# Substitutions in a minibinder against an Acidaminococcus transcriptional regulator

The target is a helix-turn-helix transcriptional regulator from Acidaminococcus.

Target sequence: MGITFSVDMEKVYKLTQEKFWTTAELGRKAHLSQATIFSLKAKRRNASMLTVRKLAAALDVSPAEIIEK

Starting binder sequence: SWTPEDVRVLLELALKQNPGIKRNVKDLDEYKDAAVEAVMSAETRDEIKEAARKIGRKYVKSPRAADDLAEFLVDLHAEKKEAEAEAAQ

Here is the predicted structure of the unmutated complex.
Amino acid sequence: MGITFSVDMEKVYKLTQEKFWTTAELGRKAHLSQATIFSLKAKRRNASMLTVRKLAAALDVSPAEIIEK
Amino acid sequence: SWTPEDVRVLLELALKQNPGIKRNVKDLDEYKDAAVEAVMSAETRDEIKEAARKIGRKYVKSPRAADDLAEFLVDLHAEKKEAEAEAAQ
């Protein structure tokens, strides 16, 4: 399906909690559905660069910080 | 704002995490240098799209992998431009 990334969702959730956000608020800020967020957390799918960008922008971090190494 | 190293790190992560695509890249270090330069120098979406297509023809064995990498470079360029726009505000 093209270039995708395994997202470090533990770090994503930690950053979300540090902002005092629910996962619903993360979804609103990142313009992502809850289904997408839960699928990434469960590792049922990888993320496109666009999805990574949306998460990183919402959390005010660089995309590289939330991609698994 | 994004530096060439920022772009290179993301490209390297993309290739590492997509080994089926990475296996289709010839002269990997030269490919990465050309791709980073294209993302950093292009001004418009059409410019990066054309540059990425030319790079794909030169360095990527599979048309499908070349299309996937070209789409990725267009996406990286868009992210770089978004970051520049946010810094300007």
């Amino acid at each position: 399906m093209g270039i995708t990334f395994s997202v470090d969702m533990e770090k994503v959730y930690k950053l979300t909690q540090e902002k005092f956000w629910t996962t619903a608020e993360l979804g609103r800020k990142a313009h992502l559905s809850q289904a997408t967020i839960f699928s990434l957390k469960a590792k049922r799918r990888n993320a496109s660069m666009l999805t990574v960008r949306k998460l990183a922008a919402a959390l005010d971090v660089s995309p590289a910080e939330i991609i698994e190494k | 704002s994004w530096t060439p190293e920022d772009v290179r790190v993301l490209l390297e992560l993309a290739l590492k995490q997509n080994p089926g695509i990475k296996r289709n890249v010839k002269d990997l270090d030269e490919y990465k240098d050309a791709a980073v330069e294209a993302v950093m120098s292009a001004e418009t979406r059409d410019e990066i799209k054309e540059a990425a297509r030319k790079i794909g023809r030169k360095y990527v064995k599979s048309p499908r992998a070349a299309d996937d990498l070209a789409e990725f470079l267009v996406d990286l360029h868009a992210e770089k431009k978004e970051a520049e726009a946010e810094a300007a505000q």

Every structure and binding outcome described here comes from computation rather than experiment.

Design 1. A14Y replaces a small alanine in the binder's helix 1 that rests against target F5. According to the structural model, A14Y greatly decreases binding to the target. The variant cannot be placed reliably, so its contacts are unknown. A likely explanation is that a space suited to a methyl group cannot hold a tyrosine ring. The starting binder remains the best design so far.

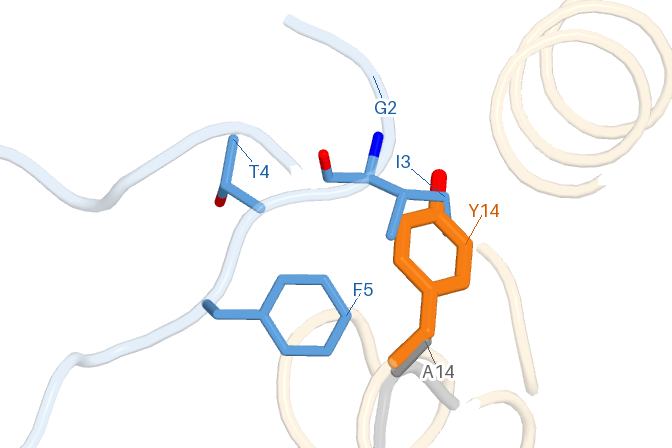
A14Y laid onto the earlier design's pose, with the old side chain gray, the new one orange, and target G2, I3, T4 and F5 blue. Dashes in these pictures mark polar contacts in a single prediction; the text counts only contacts that most of the models share.

Design 2. I21V shortens a helix 2 residue that touches target I3, while E79N replaces a helix 5 glutamate that forms a salt bridge with target R53. What is modeled here is the pair, and it appears to leave binding about the same. V21 still reaches target I3, and N79 lies against target R53 and hydrogen-bonds to it. The salt bridge may therefore be dispensable, although the two substitutions could be offsetting each other. Neither is kept.

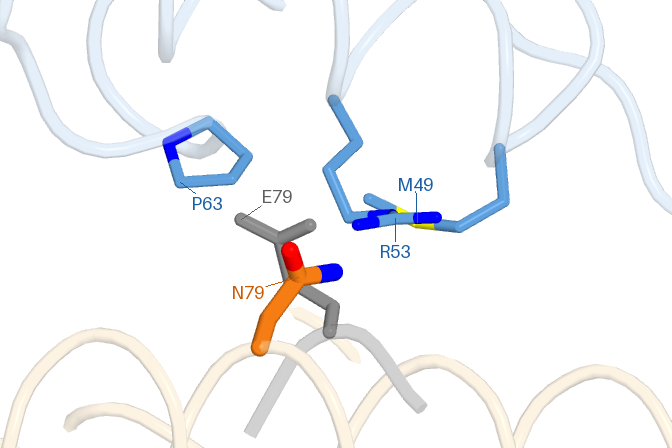
E79N with target M49, R53 and P63.

Design 3. Q17T alters a helix 1 glutamine that contacts target F5 and S6 and hydrogen-bonds to the target backbone at S6 and E68. Swapped into the best design so far, Q17T impairs predicted binding. Threonine retains only the contact with target F5. Its hydroxyl sits close to the binder's own main chain and probably cannot reach the former hydrogen-bond partners. Q17 stays.

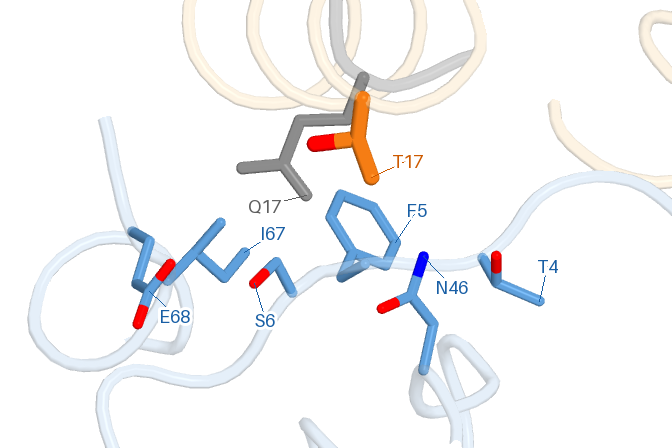
Q17T with target T4, F5, S6, N46, I67 and E68.

Design 4. V9E changes a helix 1 valine that grazes target A64, and D75E lengthens a helix 5 aspartate with no consistent partner on the target. This variant is predicted to bind more tightly than the best design so far. E9 settles against target A64, and E75 brushes target I3 and M49. Elsewhere, binder W2 gains contact with target R53, while binder N18 and D68 lose their packing against target I3 and G2, respectively. Longer side chains plausibly span the gap better, but neither substitution can take the credit alone. Both are carried forward.

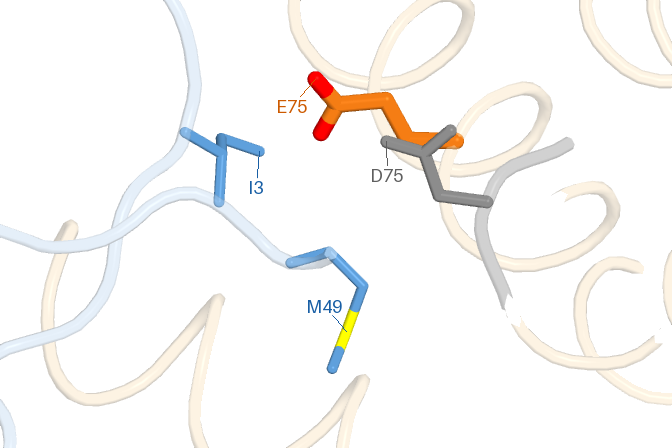
D75E with target I3 and M49.

Design 5. K16E reverses the charge of a helix 1 lysine that hydrogen-bonds to the backbone of target K69. Introducing K16E into the binder lowers its computed affinity. E16 finds no lasting contact, and gains between binder N18 and target I3, and between binder E75 and the backbone of target L50, do not compensate. Glutamate cannot donate lysine's hydrogen bond, and it may also be repelled by the nearby target E68. K16 is retained.

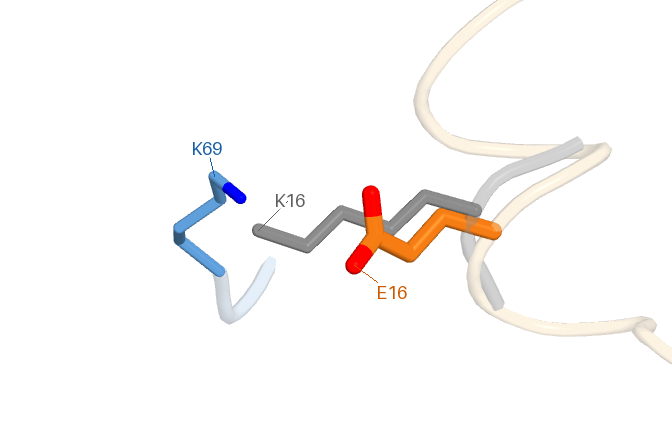
K16E with target K69.

Design 6. R64L replaces a helix 5 arginine that only skims target M1. When R64L is assessed, the binder is predicted to perform much like the best design so far. L64 has no persistent target contact, while binder L13 picks up one with target K69. Position 64 seems too peripheral for this exchange to matter, and the substitution is not adopted.

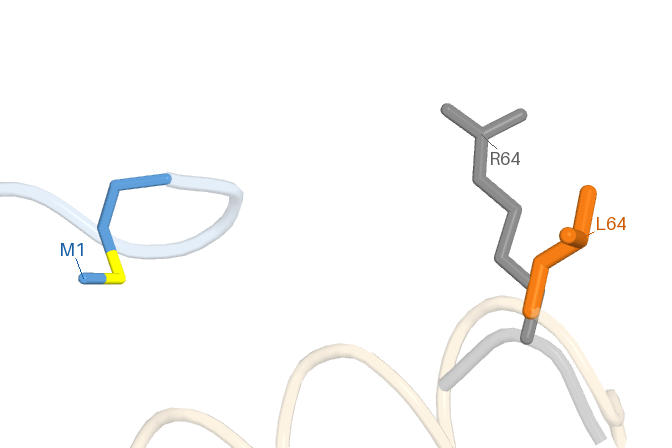
R64L with target M1.

Design 7. E82L removes the charge from a helix 5 glutamate lying against target R53. According to the structural model, E82L decreases binding. Leucine makes only glancing contact with that arginine, although binder N18 regains target I3. An acidic side chain probably suits this positively charged neighbor better than a hydrocarbon does, so E82 stays.

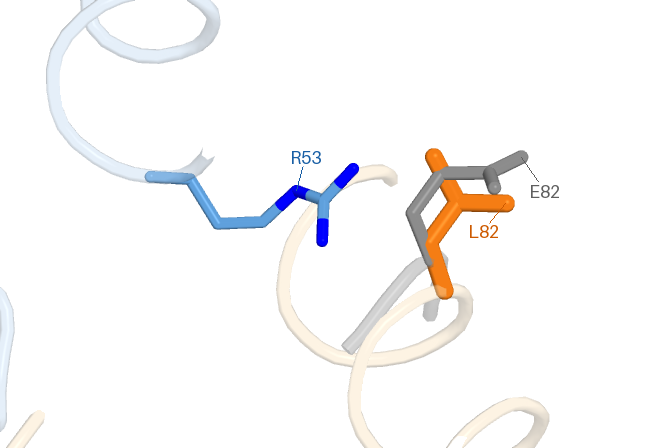
E82L with target R53.

Design 8. E9P puts proline into helix 1, where the glutamate leans on target A64. Modeled in the complex, this substitution appears to impair binding. P9 no longer engages the target, binder W2 loses target R53 and P63, and binder E82 loses target R53, though binder N18 regains target I3. Proline lacks the backbone amide hydrogen that helps hold a helix together, so a distorted helix could explain these scattered losses. E9 is kept.

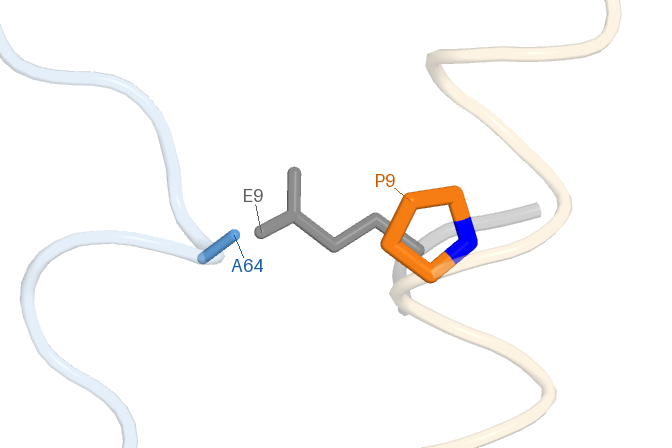
E9P with target A64.

Design 9. E79M replaces the helix 5 glutamate that now touches target M49 and L50 and forms a salt bridge with target R53. Swapped into the best design so far, E79M boosts predicted binding. M79 nestles against target M49, R53 and P63, and binder E82 takes up a salt bridge with that arginine. Binder N18 and D68 recover target I3 and G2, while binder W2 loses target R53 and P63 and binder L10 loses target M49. The likely benefit is a division of labor, with methionine covering a largely nonpolar patch while E82 satisfies the charge. E79M is carried forward.

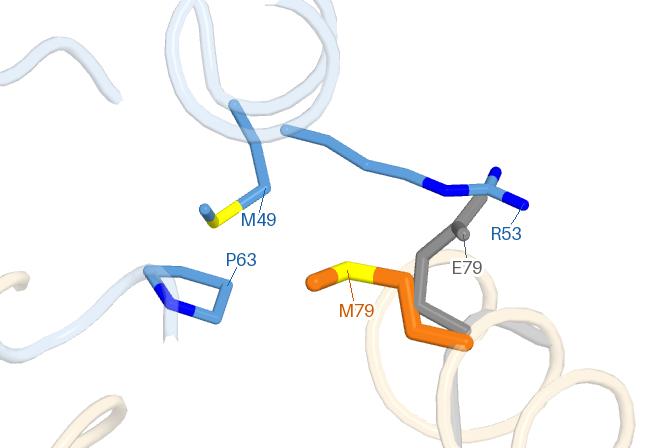
E79M with target M49, R53 and P63, the old binder laid onto the new pose.

Design 10. A14E puts a longer, charged side chain at the helix 1 alanine facing target F5. The variant is expected to bind far less tightly than the best design so far. No dependable arrangement of the complex emerges, so the reason must be inferred: glutamate may both crowd the site and bury a charge against a nonpolar ring. A14 stays.

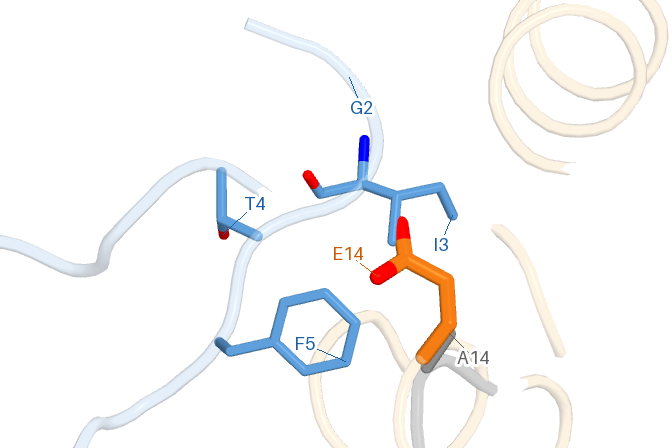
A14E laid onto the earlier design's pose, with target G2, I3, T4 and F5.

Design 11. L13D changes a helix 1 leucine touching target I67 and K69, and F72L changes a helix 5 phenylalanine touching target I3, F5 and M49. Introducing both sharply lowers the predicted affinity. D13 meets target F5 and I67 and hydrogen-bonds to the backbone of target S6, while L72 keeps only target I3. Binder W2, D6 and L10 gain contacts, but binder E9 loses target A64, and binder K16 and Q17 lose their hydrogen bonds to target K69 and S6. Reduced hydrophobic coverage probably shifts the interface, though the blame cannot be divided. Both substitutions are dropped.

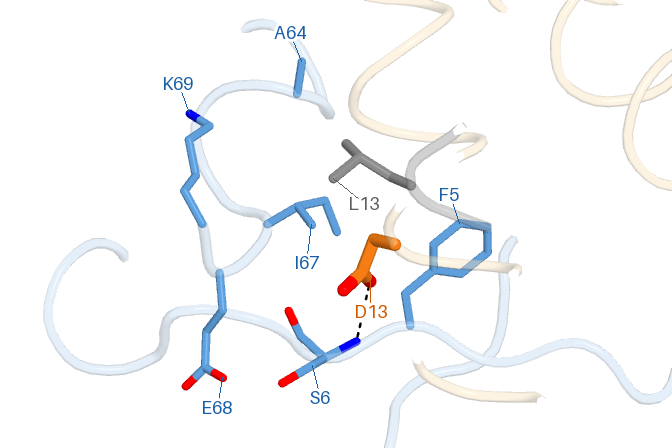
L13D with target F5, S6, A64, I67, E68 and K69.

Design 12. A14H places an imidazole ring where the binder's alanine meets target F5. On assessment, this binder is predicted to fall far short of the best design so far. Its position on the target is too uncertain to read contacts from. Tyrosine, glutamate and histidine differ in chemistry but are all much larger than alanine, which suggests that size is their common problem. A14 is retained.

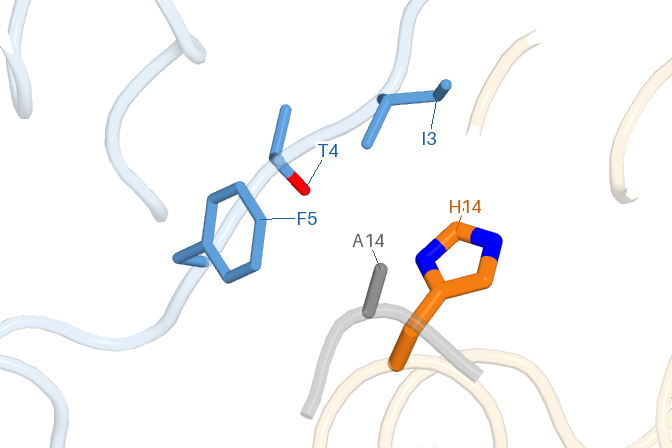
A14H with target I3, T4 and F5.

Design 13. L13I exchanges the helix 1 leucine beside target I67 and K69 for its isomer. According to the structural model, L13I decreases binding. I13 touches target F5 and K69 but not I67, and binder E9 loses target A64. Isoleucine branches closer to the backbone and is less favorable in helices, so shape probably matters here as well as hydrophobicity. L13 stays.

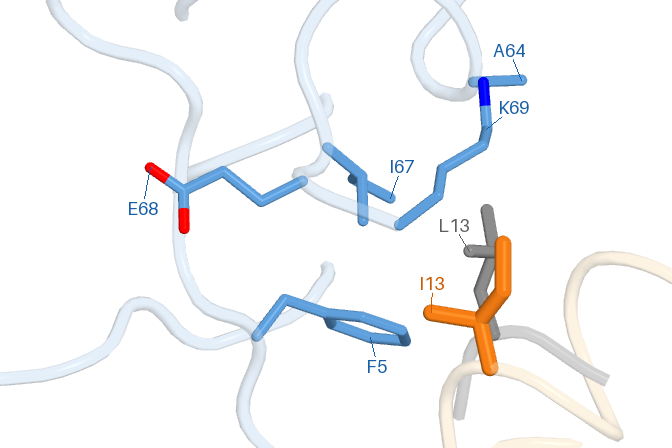
L13I with target F5, A64, I67, E68 and K69.

Design 14. E9M replaces the helix 1 glutamate against target A64, and D68S replaces a helix 5 aspartate against target G2. What is modeled in this case is the double substitution, and it appears to impair binding. M9 maintains the contact with target A64, and S68 hydrogen-bonds to the backbone of target M1. These contacts do not explain the decline, and neither substitution is kept.

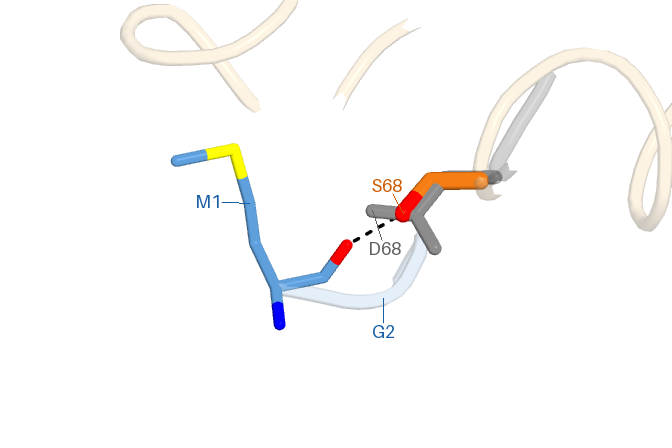
D68S with target M1 and G2.

Design 15. K16W replaces the lysine bonded to the backbone of target K69, and I21W replaces the helix 2 isoleucine beside target I3. Swapped into the best design so far, the pair severely impairs predicted binding. W16 loses the hydrogen bond and hardly reaches target K69, while W21 lies against target G2 and I3 and binder W2 gains target P63. The missing bond, the added bulk or both could be responsible. K16 and I21 remain.

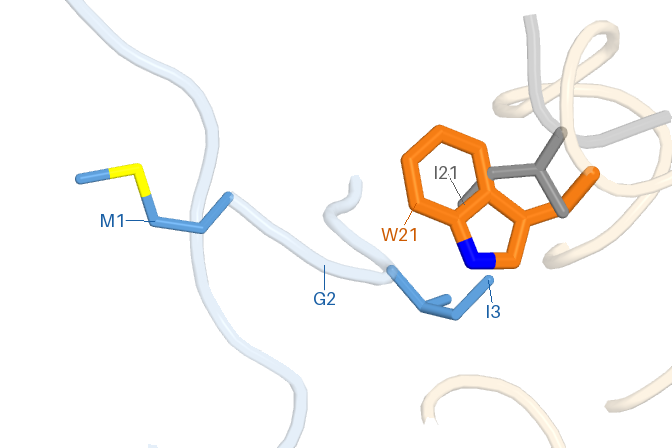
I21W with target M1, G2 and I3.

Design 16. Q17D shortens and adds charge to the helix 1 residue that touches target S6 and hydrogen-bonds to the target backbone at S6 and E68. The variant is computed to bind more tightly than the best design so far. D17 preserves the bond to target S6 and adds contact with target F5, as does binder L13. Binder K16 moves its hydrogen bond to the backbone of target E68 while resting against target K69, and binder M79 loses target P63. Aspartate's carboxylate is a good acceptor for a backbone amide, so it may allow a snugger fit while holding the bond that threonine lost. Q17D is carried forward.

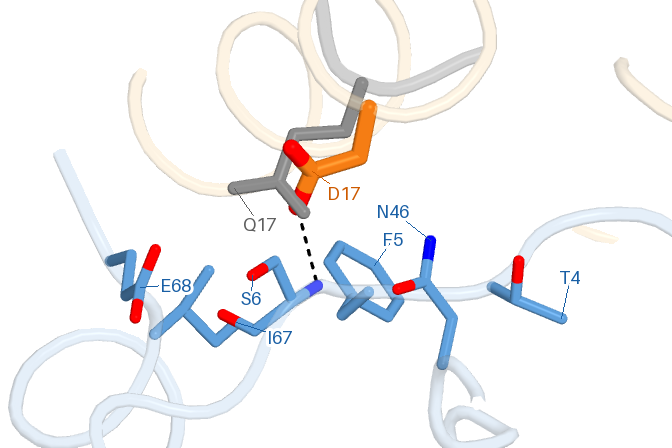
Q17D with target T4, F5, S6, N46, I67 and E68.

Design 17. A14V and D17P alter helix 1 residues that both touch target F5, with the aspartate also bonded to the backbone of target S6. Introducing them together greatly lowers the expected affinity. The model offers no trustworthy placement for this binder. Valine may crowd the alanine's site, and proline may bend the helix while giving up the hydrogen bond, but their effects cannot be separated. Neither is adopted.

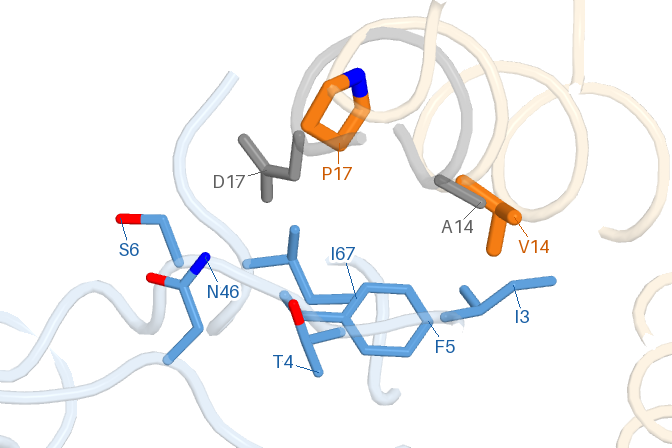
D17P and A14V with target I3, T4, F5, S6, N46 and I67.

Design 18. D17F replaces the aspartate engaging target F5 and S6, and M79E restores glutamate where methionine meets target M49 and R53. With both assessed together, the binder is predicted to underperform the best design so far by a wide margin. F17 touches target S6, I67 and E68 without a hydrogen bond, and binder K16 shifts its bond from target E68 back to K69. E79 regains the salt bridge with target R53 but lacks the contact with target M49. Each substitution removes an earlier improvement, so both plausibly contribute, and both are discarded.

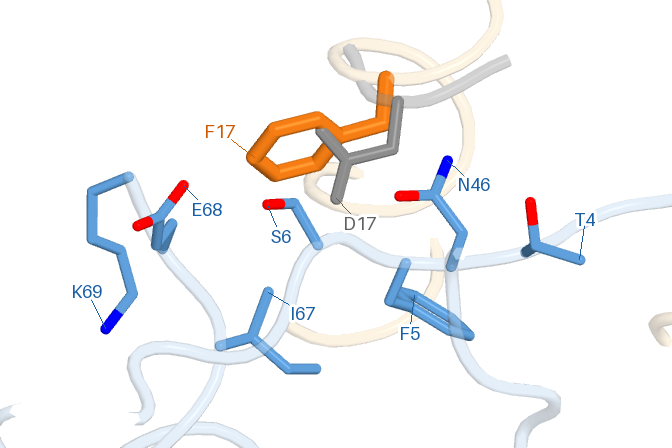
D17F with target T4, F5, S6, N46, I67, E68 and K69.

The best design overall is design 16, which carries V9E, Q17D, D75E and E79M. It is predicted to bind far better than the starting binder, and its interface is modeled with confidence.

Final binder sequence: SWTPEDVRELLELALKDNPGIKRNVKDLDEYKDAAVEAVMSAETRDEIKEAARKIGRKYVKSPRAADDLAEFLVELHAMKKEAEAEAAQ

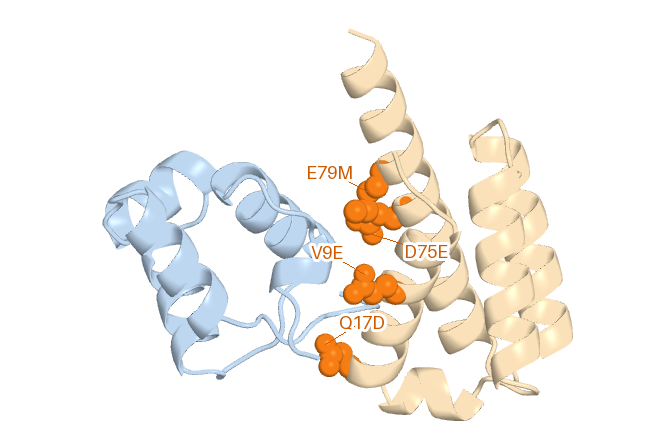
The whole final complex, with the target pale blue, the binder pale orange, and side chains that differ from the start as orange spheres.

The predictions favor a binder that covers the target's nonpolar I3, F5, M49, A64 and I67 while hydrogen-bonding to its loop backbone. On binder helix 1, they favor leucine at 13, a small alanine at 14, a lysine donor at 16 and an aspartate acceptor at 17. Binder N18 bonds to the backbone of target T4, while binder L10, I21 and F72 supply hydrophobic contact, although none of these is tested alone. On helix 5, the preferred arrangement is methionine at 79 with glutamate at 82 to pair with target R53. Glutamates at binder positions 9 and 75 are favored as a pair.

The predictions argue most strongly against larger side chains at binder position 14. They also disfavor proline in helix 1, isoleucine at 13, a negative charge at 16, leucine at 82, and residues at 17 that cannot hold the hydrogen bond to target S6.